# A helical minibinder meets the MGS-like domain of carbamoyl phosphate synthase

Let's begin with a leucine. It sat on a surface helix of our target, the MGS-like domain of the carbamoyl phosphate synthase large chain from Thermoanaerobacter sp., where two helices of an 82-residue minibinder came together over it. Every structure and binding outcome here was computed, not measured.

The target sequence: LKIPKKGKILLSIAERDFQEVPSLVEKLQSLGYEIYATYRTGKYLSLMGIHVNVISLDNAIKLLKDGYFDAVINTPTKGKKPDNTGFKLRRTAVEYRIPLFTSMDTIKAALNAVAKVNVNGLSILSINEYEEIQKDNVKNLVL

The starting binder: SSVYDEVAEKIKEFKKSGGDDEKKFEELADLLYKKLKKIKDKDVRKEIIKEAVNLFVEKLPDAGDEYKDRMLDVFYKAMNAN

Modelled complex:
Amino acid sequence: LKIPKKGKILLSIAERDFQEVPSLVEKLQSLGYEIYATYRTGKYLSLMGIHVNVISLDNAIKLLKDGYFDAVINTPTKGKKPDNTGFKLRRTAVEYRIPLFTSMDTIKAALNAVAKVNVNGLSILSINEYEEIQKDNVKNLVL
Amino acid sequence: SSVYDEVAEKIKEFKKSGGDDEKKFEELADLLYKKLKKIKDKDVRKEIIKEAVNLFVEKLPDAGDEYKDRMLDVFYKAMNAN
């Protein structure tokens, strides 16, 4: 399973995984991905100071069917209650052949693989160019 | 008497009521909002809210989805209050 190099990612995460999500999203945004999140996940991220595009489940499904998203990250709930939101997202992603990551470990592994490729590709970039990219990311925190 | 300790105590009280008592939820939500918005330093308020949100998510995994959504809205409202 490969994560695209650039694109739009739909995020809908179970609460038990929430505390891992801010660093994941910051890493994804630093790599240039546009992040969309369903309501609860998006509210949590906003409270953590991370700005993403918040989207309703209905609109997320519509955009999935239209091929708008390049990947879906959706971790299932593990409780007695049914996970209807997660089930709809996963079924739609599979049906429309959109890359689907269902665990935090899987998406982290995919991003580590991209980072290794980027290190090899960074033989083309100078150290100064890499430092300038990091400065721009820090500058977005508004000093 | 930190605001964090007061918030944690009120979350525990809601959990002890079964996590589905509307009146207890409203009391918790109102107290949280009032306590958090009194923190005048917006950076301090934001950091305390981050800790409180994570405590709420950690301590109440079995609360109904409605209450989880409503509580996140309370934290958001408190973060953005005057």
């Amino acid at each position: 399973l490969k994560i695209p190099k650039k694109g739009k990612i739909l995020l809908s995460i179970a609460e038990r995984d929430f505390q891992e999500v801010p660093s994941l999203v910051e890493k994804l945004q630093s790599l240039g991905y546009e992040i969309y999140a369903t309501y609860r996940t998006g509210k949590y991220l906003s409270l953590m100071g991370i700005h993403v595009n918040v989207i309703s489940l209905d609109n997320a499904i519509k955009l999935l069917k239209d091929g708008y998203f390049d990947a879906v990250i959706n971790t299932p709930t593990k409780g007695k209650k049914p996970d209807n939101t997660g089930f709809k997202l996963r079924r739609t992603a599979v049906e429309y052949r959109i890359p689907l990551f269902t665990s935090m470990d899987t998406i982290k592994a995919a991003l580590n693989a991209v980072a290794k490729v980027n290190v090899n590709g960074l033989s083309i970039l100078s150290i100064n160019e890499y430092e300038e990219i990091q400065k721009d990311n820090v500058k977005n925190l508004v000093l | 008497s930190s605001v964090y300790d007061e918030v944690a105590e009120k979350i525990k009280e809601f959990k002890k009521s079964g996590g589905d008592d509307e009146k207890k939820f409203e009391e918790l939500a109102d107290l949280l909002y009032k306590k958090l918005k009194k923190i005048k330093d917006k950076d301090v308020r934001k950091e305390i809210i981050k800790e409180a949100v994570n405590l709420f998510v950690e301590k109440l995994p079995d609360a109904g989805d409605e209450y989880k959504d409503r509580m996140l809205d309370v934290f958001y409202k408190a973060m953005n209050a005057n």

That leucine was target Leu47. From binder helix 3, Val53 lay against it and its neighbours Tyr44 and Met48. From binder helix 4, Leu72, Phe75, Tyr76 and Met79 gathered around it. Nearby, the target turned polar, with Glu15, Arg16, Gln19, Arg40 and Lys43.

All mutations were in the binder. Each candidate was built on and compared with the best design so far, which I'll call the reference. Only improvements were carried forward.

## p.Asp65Trp

Asp65, on helix 4, formed a salt bridge with target Arg40 while sitting near the like-charged Glu15. Tryptophan was predicted to be damaging. Its ring reached target Glu15, Phe18, Arg40 and Lys81, but the bridge vanished and helix 3 lost some packing. The added surface apparently could not repay those losses.

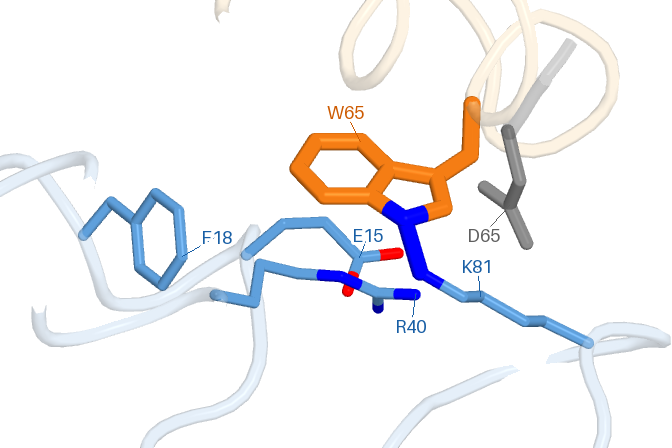
The p.Asp65Trp site, with the old binder overlaid on the new pose, the old side chain gray, the new orange, and target Glu15, Phe18, Arg40 and Lys81 blue. Only one of the repeated predictions is pictured each time, with dashes for its possible hydrogen bonds; the discussion ignores those that don't recur across predictions.

## p.Met79Ile

At the other end of helix 4, Met79 rested on target Leu47. With isoleucine, predicted binding was slightly reduced. It only grazed the leucine, and binder Asp73 lost its hydrogen bond to target Tyr39. A shorter, branched side chain may have suited this spot less well.

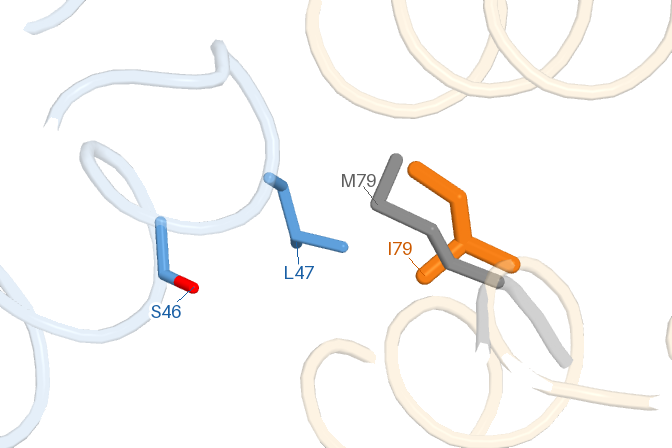
The p.Met79Ile site with target Ser46 and Leu47.

## p.Asn54Met

On helix 3, Asn54 touched target Gln19 and hydrogen-bonded to Tyr44. The methionine candidate was expected to be a weaker binder. It contacted both residues but made no hydrogen bond, suggesting that the polar amide offered something packing could not replace.

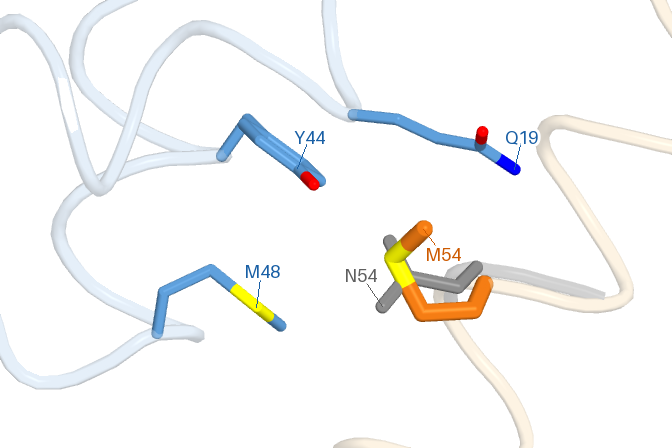
The p.Asn54Met site with target Gln19, Tyr44 and Met48.

## p.Lys12Glu

What about reversing a charge on helix 1, where Lys12 had no lasting contact with the target? Predicted binding was essentially unchanged. Glutamate also stayed clear of the target, which probably explained the indifference, although a few contacts shifted elsewhere.

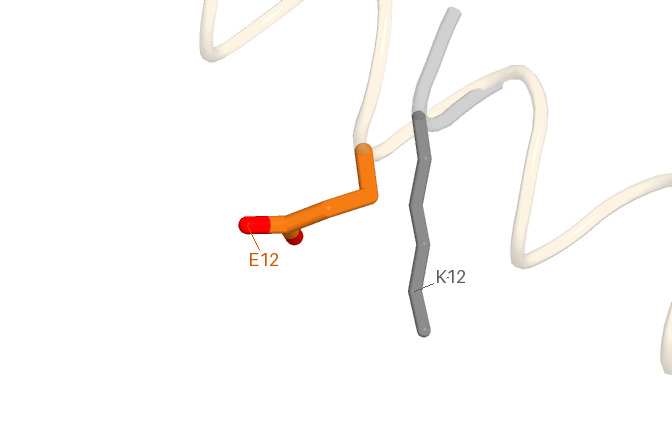
The p.Lys12Glu site, with no target residue close enough to draw.

## p.Lys68His

Back on helix 4, Lys68 lay against target Glu15. Histidine was predicted to be tolerated, with no real gain. It kept that contact and added a hydrogen bond, while binder Val53 and Val57 lost some packing. Perhaps these changes cancelled out.

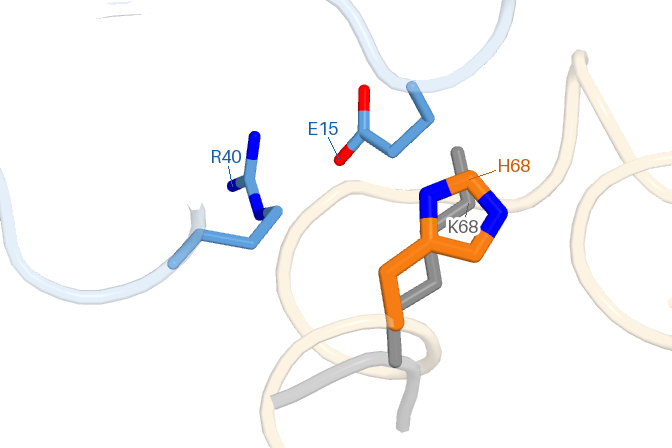
The p.Lys68His site with target Glu15 and Arg40.

## p.Gly64Tyr

Gly64, in the loop before helix 4, just brushed target Lys81. Tyrosine was predicted to destabilize the complex. The ring found no steady partner, the binder shifted, and its Asn54 lost the hydrogen bond to target Tyr44. The loop may have accommodated so bulky a residue poorly.

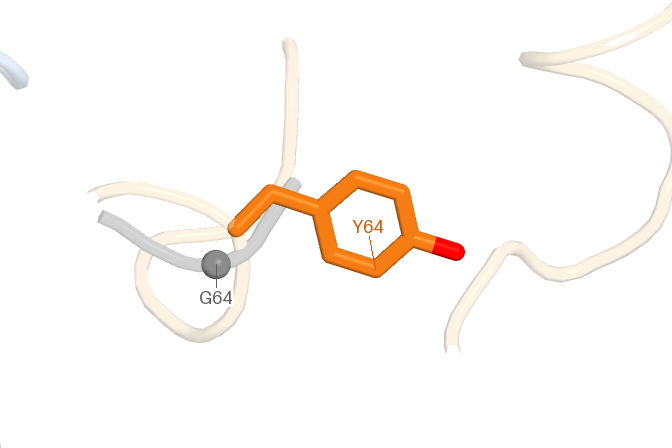
The p.Gly64Tyr site, with the old binder overlaid on the new pose and no target residue near enough to draw.

## p.Val57Lys

Val57, on helix 3, nestled against target Glu15 and Phe18. Lysine was expected to reduce affinity sharply. No reliable binding arrangement emerged, so I can't give you new contacts. Plausibly, a long, charged chain was a poor match for the phenylalanine, even with a glutamate nearby.

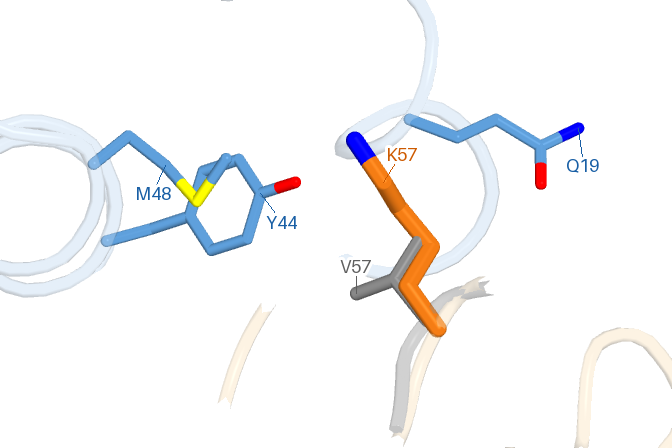
The p.Val57Lys site, with the old binder overlaid on the new pose, and target Gln19, Tyr44 and Met48.

## p.Lys50Tyr

Earlier in that helix, Lys50 leaned on target Met48. Tyrosine was predicted to be severely damaging. Again, the binder could not be placed with confidence. A broad, rigid ring might not have fitted here, but there were no contacts to confirm that.

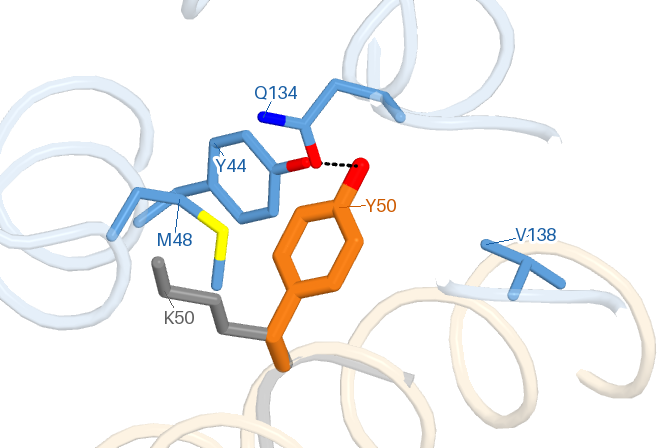
The p.Lys50Tyr site, with the old binder overlaid on the new pose, and target Tyr44, Met48, Gln134 and Val138.

## p.Val53Ala

Recall that Val53 met the target's Tyr44, Leu47 and Met48. When it became alanine, predicted binding was reduced. The remaining methyl group scarcely reached Leu47 and Met48, and binder Asp65 lost its bridge to target Arg40. Alanine probably left this hydrophobic patch underfilled.

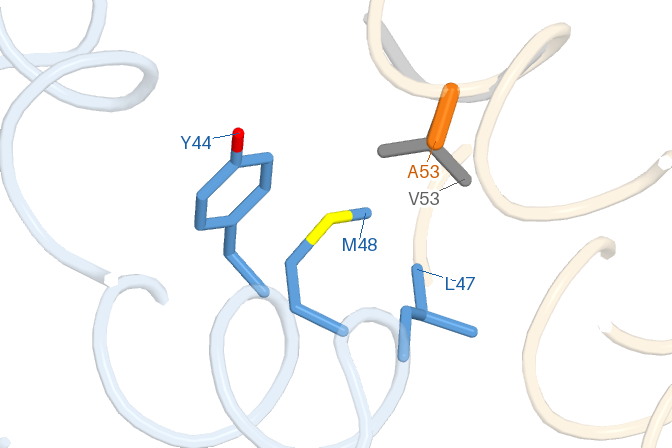
The p.Val53Ala site with target Tyr44, Leu47 and Met48.

## p.Pro61Gln

Pro61 sat in the loop after helix 3, without a consistent target partner. Glutamine was expected to enhance affinity, and this candidate replaced the starting design as the reference. The new side chain settled against target Arg16. Its reach likely extended the interface, though releasing proline's backbone constraint could also have helped.

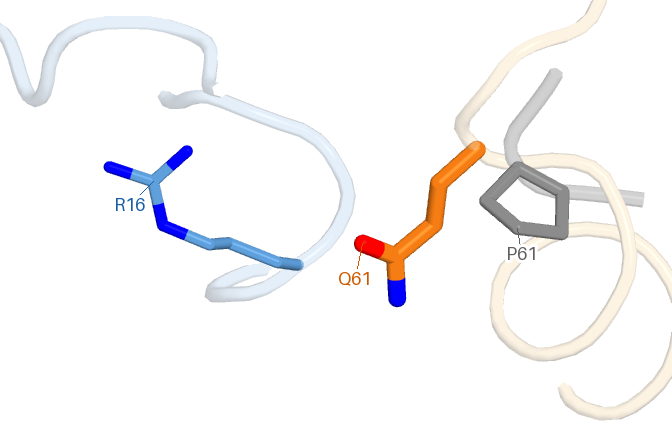
The p.Pro61Gln site with target Arg16.

## p.Val53Phe/p.Met79Tyr

Here aromatic rings replaced both Val53, against target Tyr44, Leu47 and Met48, and Met79, against Leu47. The pair was predicted to destabilize the complex greatly. No dependable pose remained. Crowding around the leucine was one possible cause, but neither mutation could be blamed individually.

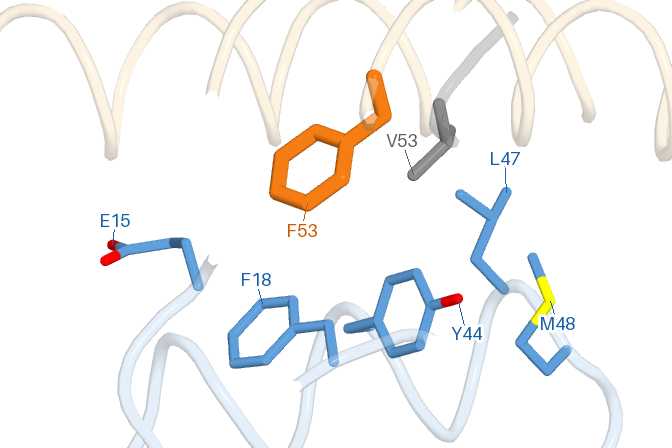
The p.Val53Phe site with target Glu15, Phe18, Tyr44, Leu47 and Met48.

## p.Asp20Glu

Asp20, in the loop between the first two helices, made no sustained target contact. Lengthening it to glutamate left predicted binding about the same. It did form a salt bridge with target Lys81, but exposed charge pairs compete with water, which may be why this one added little.

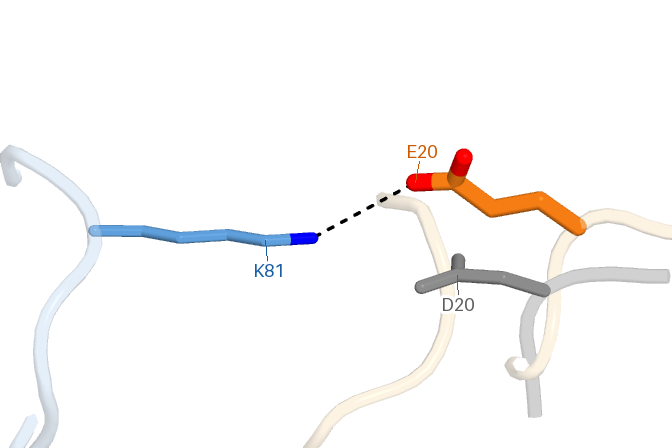
The p.Asp20Glu site with target Lys81.

## p.Asp20Lys/p.Ile49Thr

The same aspartate became lysine, while Ile49, which skimmed target Leu47 from helix 3, became threonine. The combination was predicted to be tolerated, without benefit. Binder Lys20 sat near the like-charged target Lys81, and the threonine held no steady contact. With either charge accepted at position 20, that loop seemed to matter little.

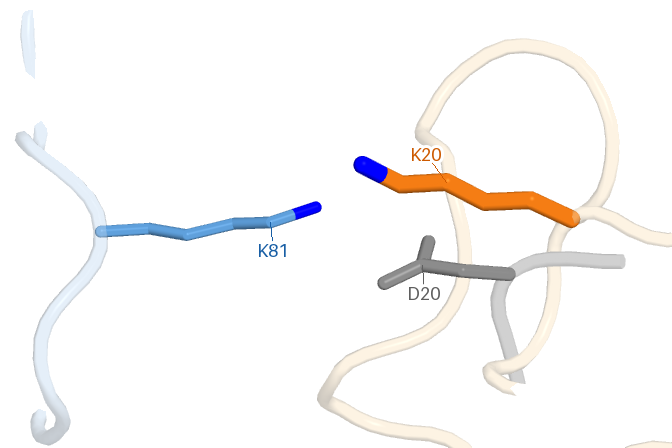
The p.Asp20Lys site with target Lys81.

## p.Lys68His, revisited

In the reference carrying Gln61, binder Lys68 touched target Glu15 and Arg40, bridging to the first and sharing the charge of the second. Histidine was again expected to leave affinity much as it was. It retained only the packing against Glu15, so losing an attraction may have been offset by relieving a repulsion.

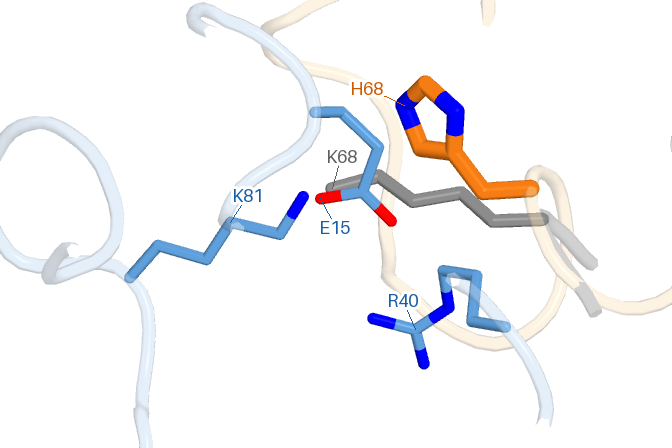
The p.Lys68His site with target Glu15, Arg40 and Lys81.

## p.Met79Gln

Let's return to Met79, still resting on target Leu47. Glutamine was predicted to be slightly advantageous, and it joined Gln61 in the reference. It made only glancing contact with target Ser46 and Leu47, which did not explain the gain. Perhaps a flexible, polar side chain suited this edge of the interface.

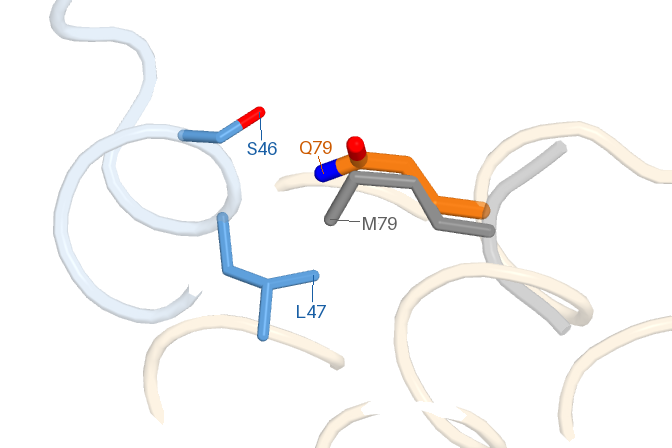
The p.Met79Gln site with target Ser46 and Leu47.

## p.Gly64Pro/p.Asp69Asn

Gly64, lightly touching target Lys81, became proline, and Asp69, salt-bridged from helix 4 to target Arg40, became asparagine. Together they were predicted to stabilize the complex, and both entered the reference. Asparagine lay against Arg40 and hydrogen-bonded to it, while proline had no regular partner. Proline may have stiffened the loop without tyrosine's bulk, but the two contributions could not be separated.

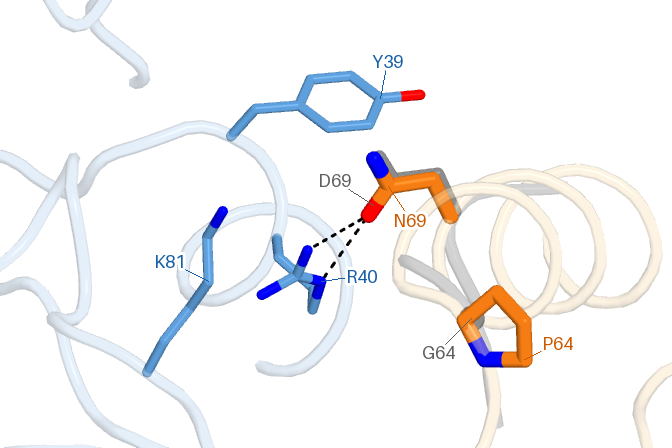
The p.Gly64Pro/p.Asp69Asn sites with target Tyr39, Arg40 and Lys81.

## p.Lys50Arg/p.Pro64Gly

Lys50, against target Met48, became arginine, and Pro64, clear of the target, reverted to glycine. This candidate was expected to be a far weaker binder. Arginine still touched Met48, but binder Asp73 and Tyr76 lost their hold on target Lys43. A looser loop, the larger charged group, or both could have been responsible.

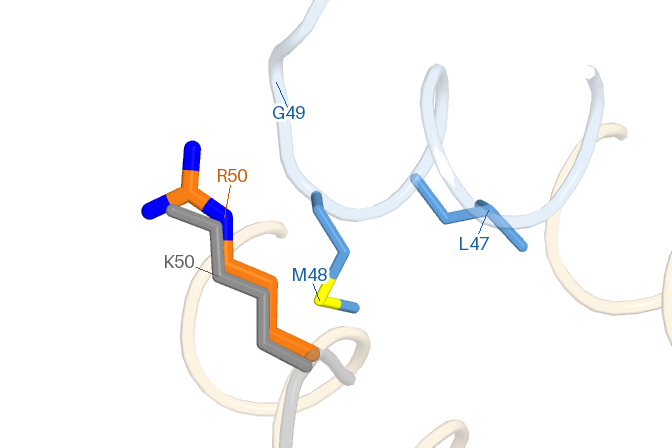
The p.Lys50Arg site with target Leu47, Met48 and Gly49.

## p.Ser2Lys/p.Lys24Leu

Ser2 on helix 1 and Lys24 on helix 2 both lacked persistent target contacts. With lysine and leucine in their places, predicted binding was effectively unchanged. Neither newcomer engaged the target, and contacts gained elsewhere with target Lys81 and Arg40 apparently counted for little.

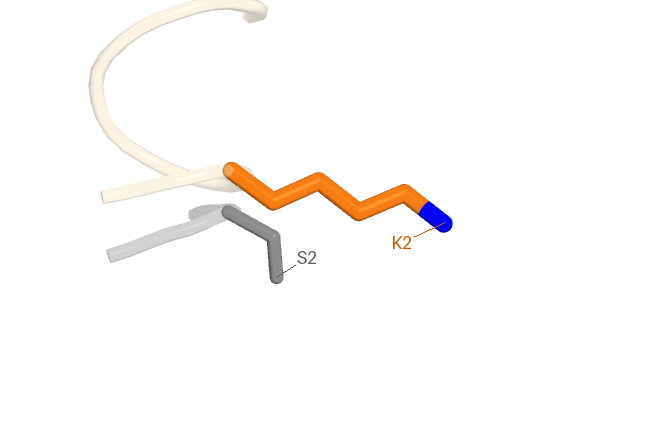
The p.Ser2Lys site, with no target residue within drawing distance.

## p.Lys50Ile

What if Lys50, lying on target Met48, became isoleucine? The mutation was predicted to be tolerated but no better, so the reference stood. Isoleucine preserved the Met48 contact, suggesting that lysine's hydrocarbon stem mattered more than its charge.

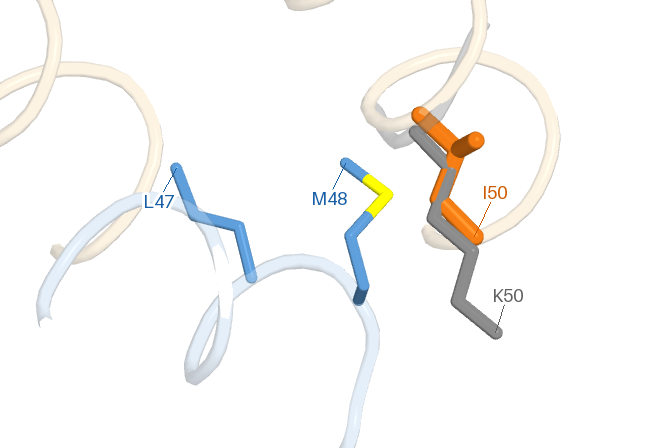
The p.Lys50Ile site with target Leu47 and Met48.

## p.Pro61Gln/p.Gly64Pro/p.Asp69Asn/p.Met79Gln

The best design overall carried these four mutations: SSVYDEVAEKIKEFKKSGGDDEKKFEELADLLYKKLKKIKDKDVRKEIIKEAVNLFVEKLQDAPDEYKNRMLDVFYKAQNAN

Its predicted binding was greatly improved over the start, although the modelled interface was only moderately confident. In this complex, binder Gln79 hydrogen-bonded to the backbone of target Leu47, a possible explanation for its small advantage.

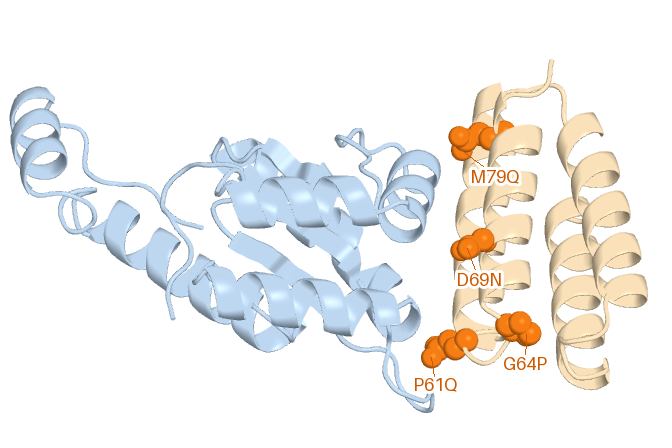
The whole final complex, with the target pale blue, the binder pale orange, and side chains that differ from the start as orange spheres.

So what did this target want? At the centre, the predictions favored compact hydrophobic side chains: binder Val53 against target Tyr44, Leu47 and Met48, and binder Val57 against target Glu15 and Phe18. Beside them, they favored lysine or isoleucine at binder position 50 and a hydrogen-bonding amide at 54. Binder Leu72, Asp73, Phe75 and Tyr76 also lined the interface, but were never varied.

Around that centre, the predictions favored polar side chains: Asp65 bridging to target Arg40, Gln61 reaching target Arg16 and, slightly, Gln79 beside target Leu47. Binder Pro64 and Asn69 were supported only as a pair.

They argued against shrinking Val53, putting lysine at 57, trading Asn54 for methionine, and introducing aromatic rings at 50, 64, 65, or 53 and 79 together. The favored binder had a snug hydrophobic centre and a polar rim.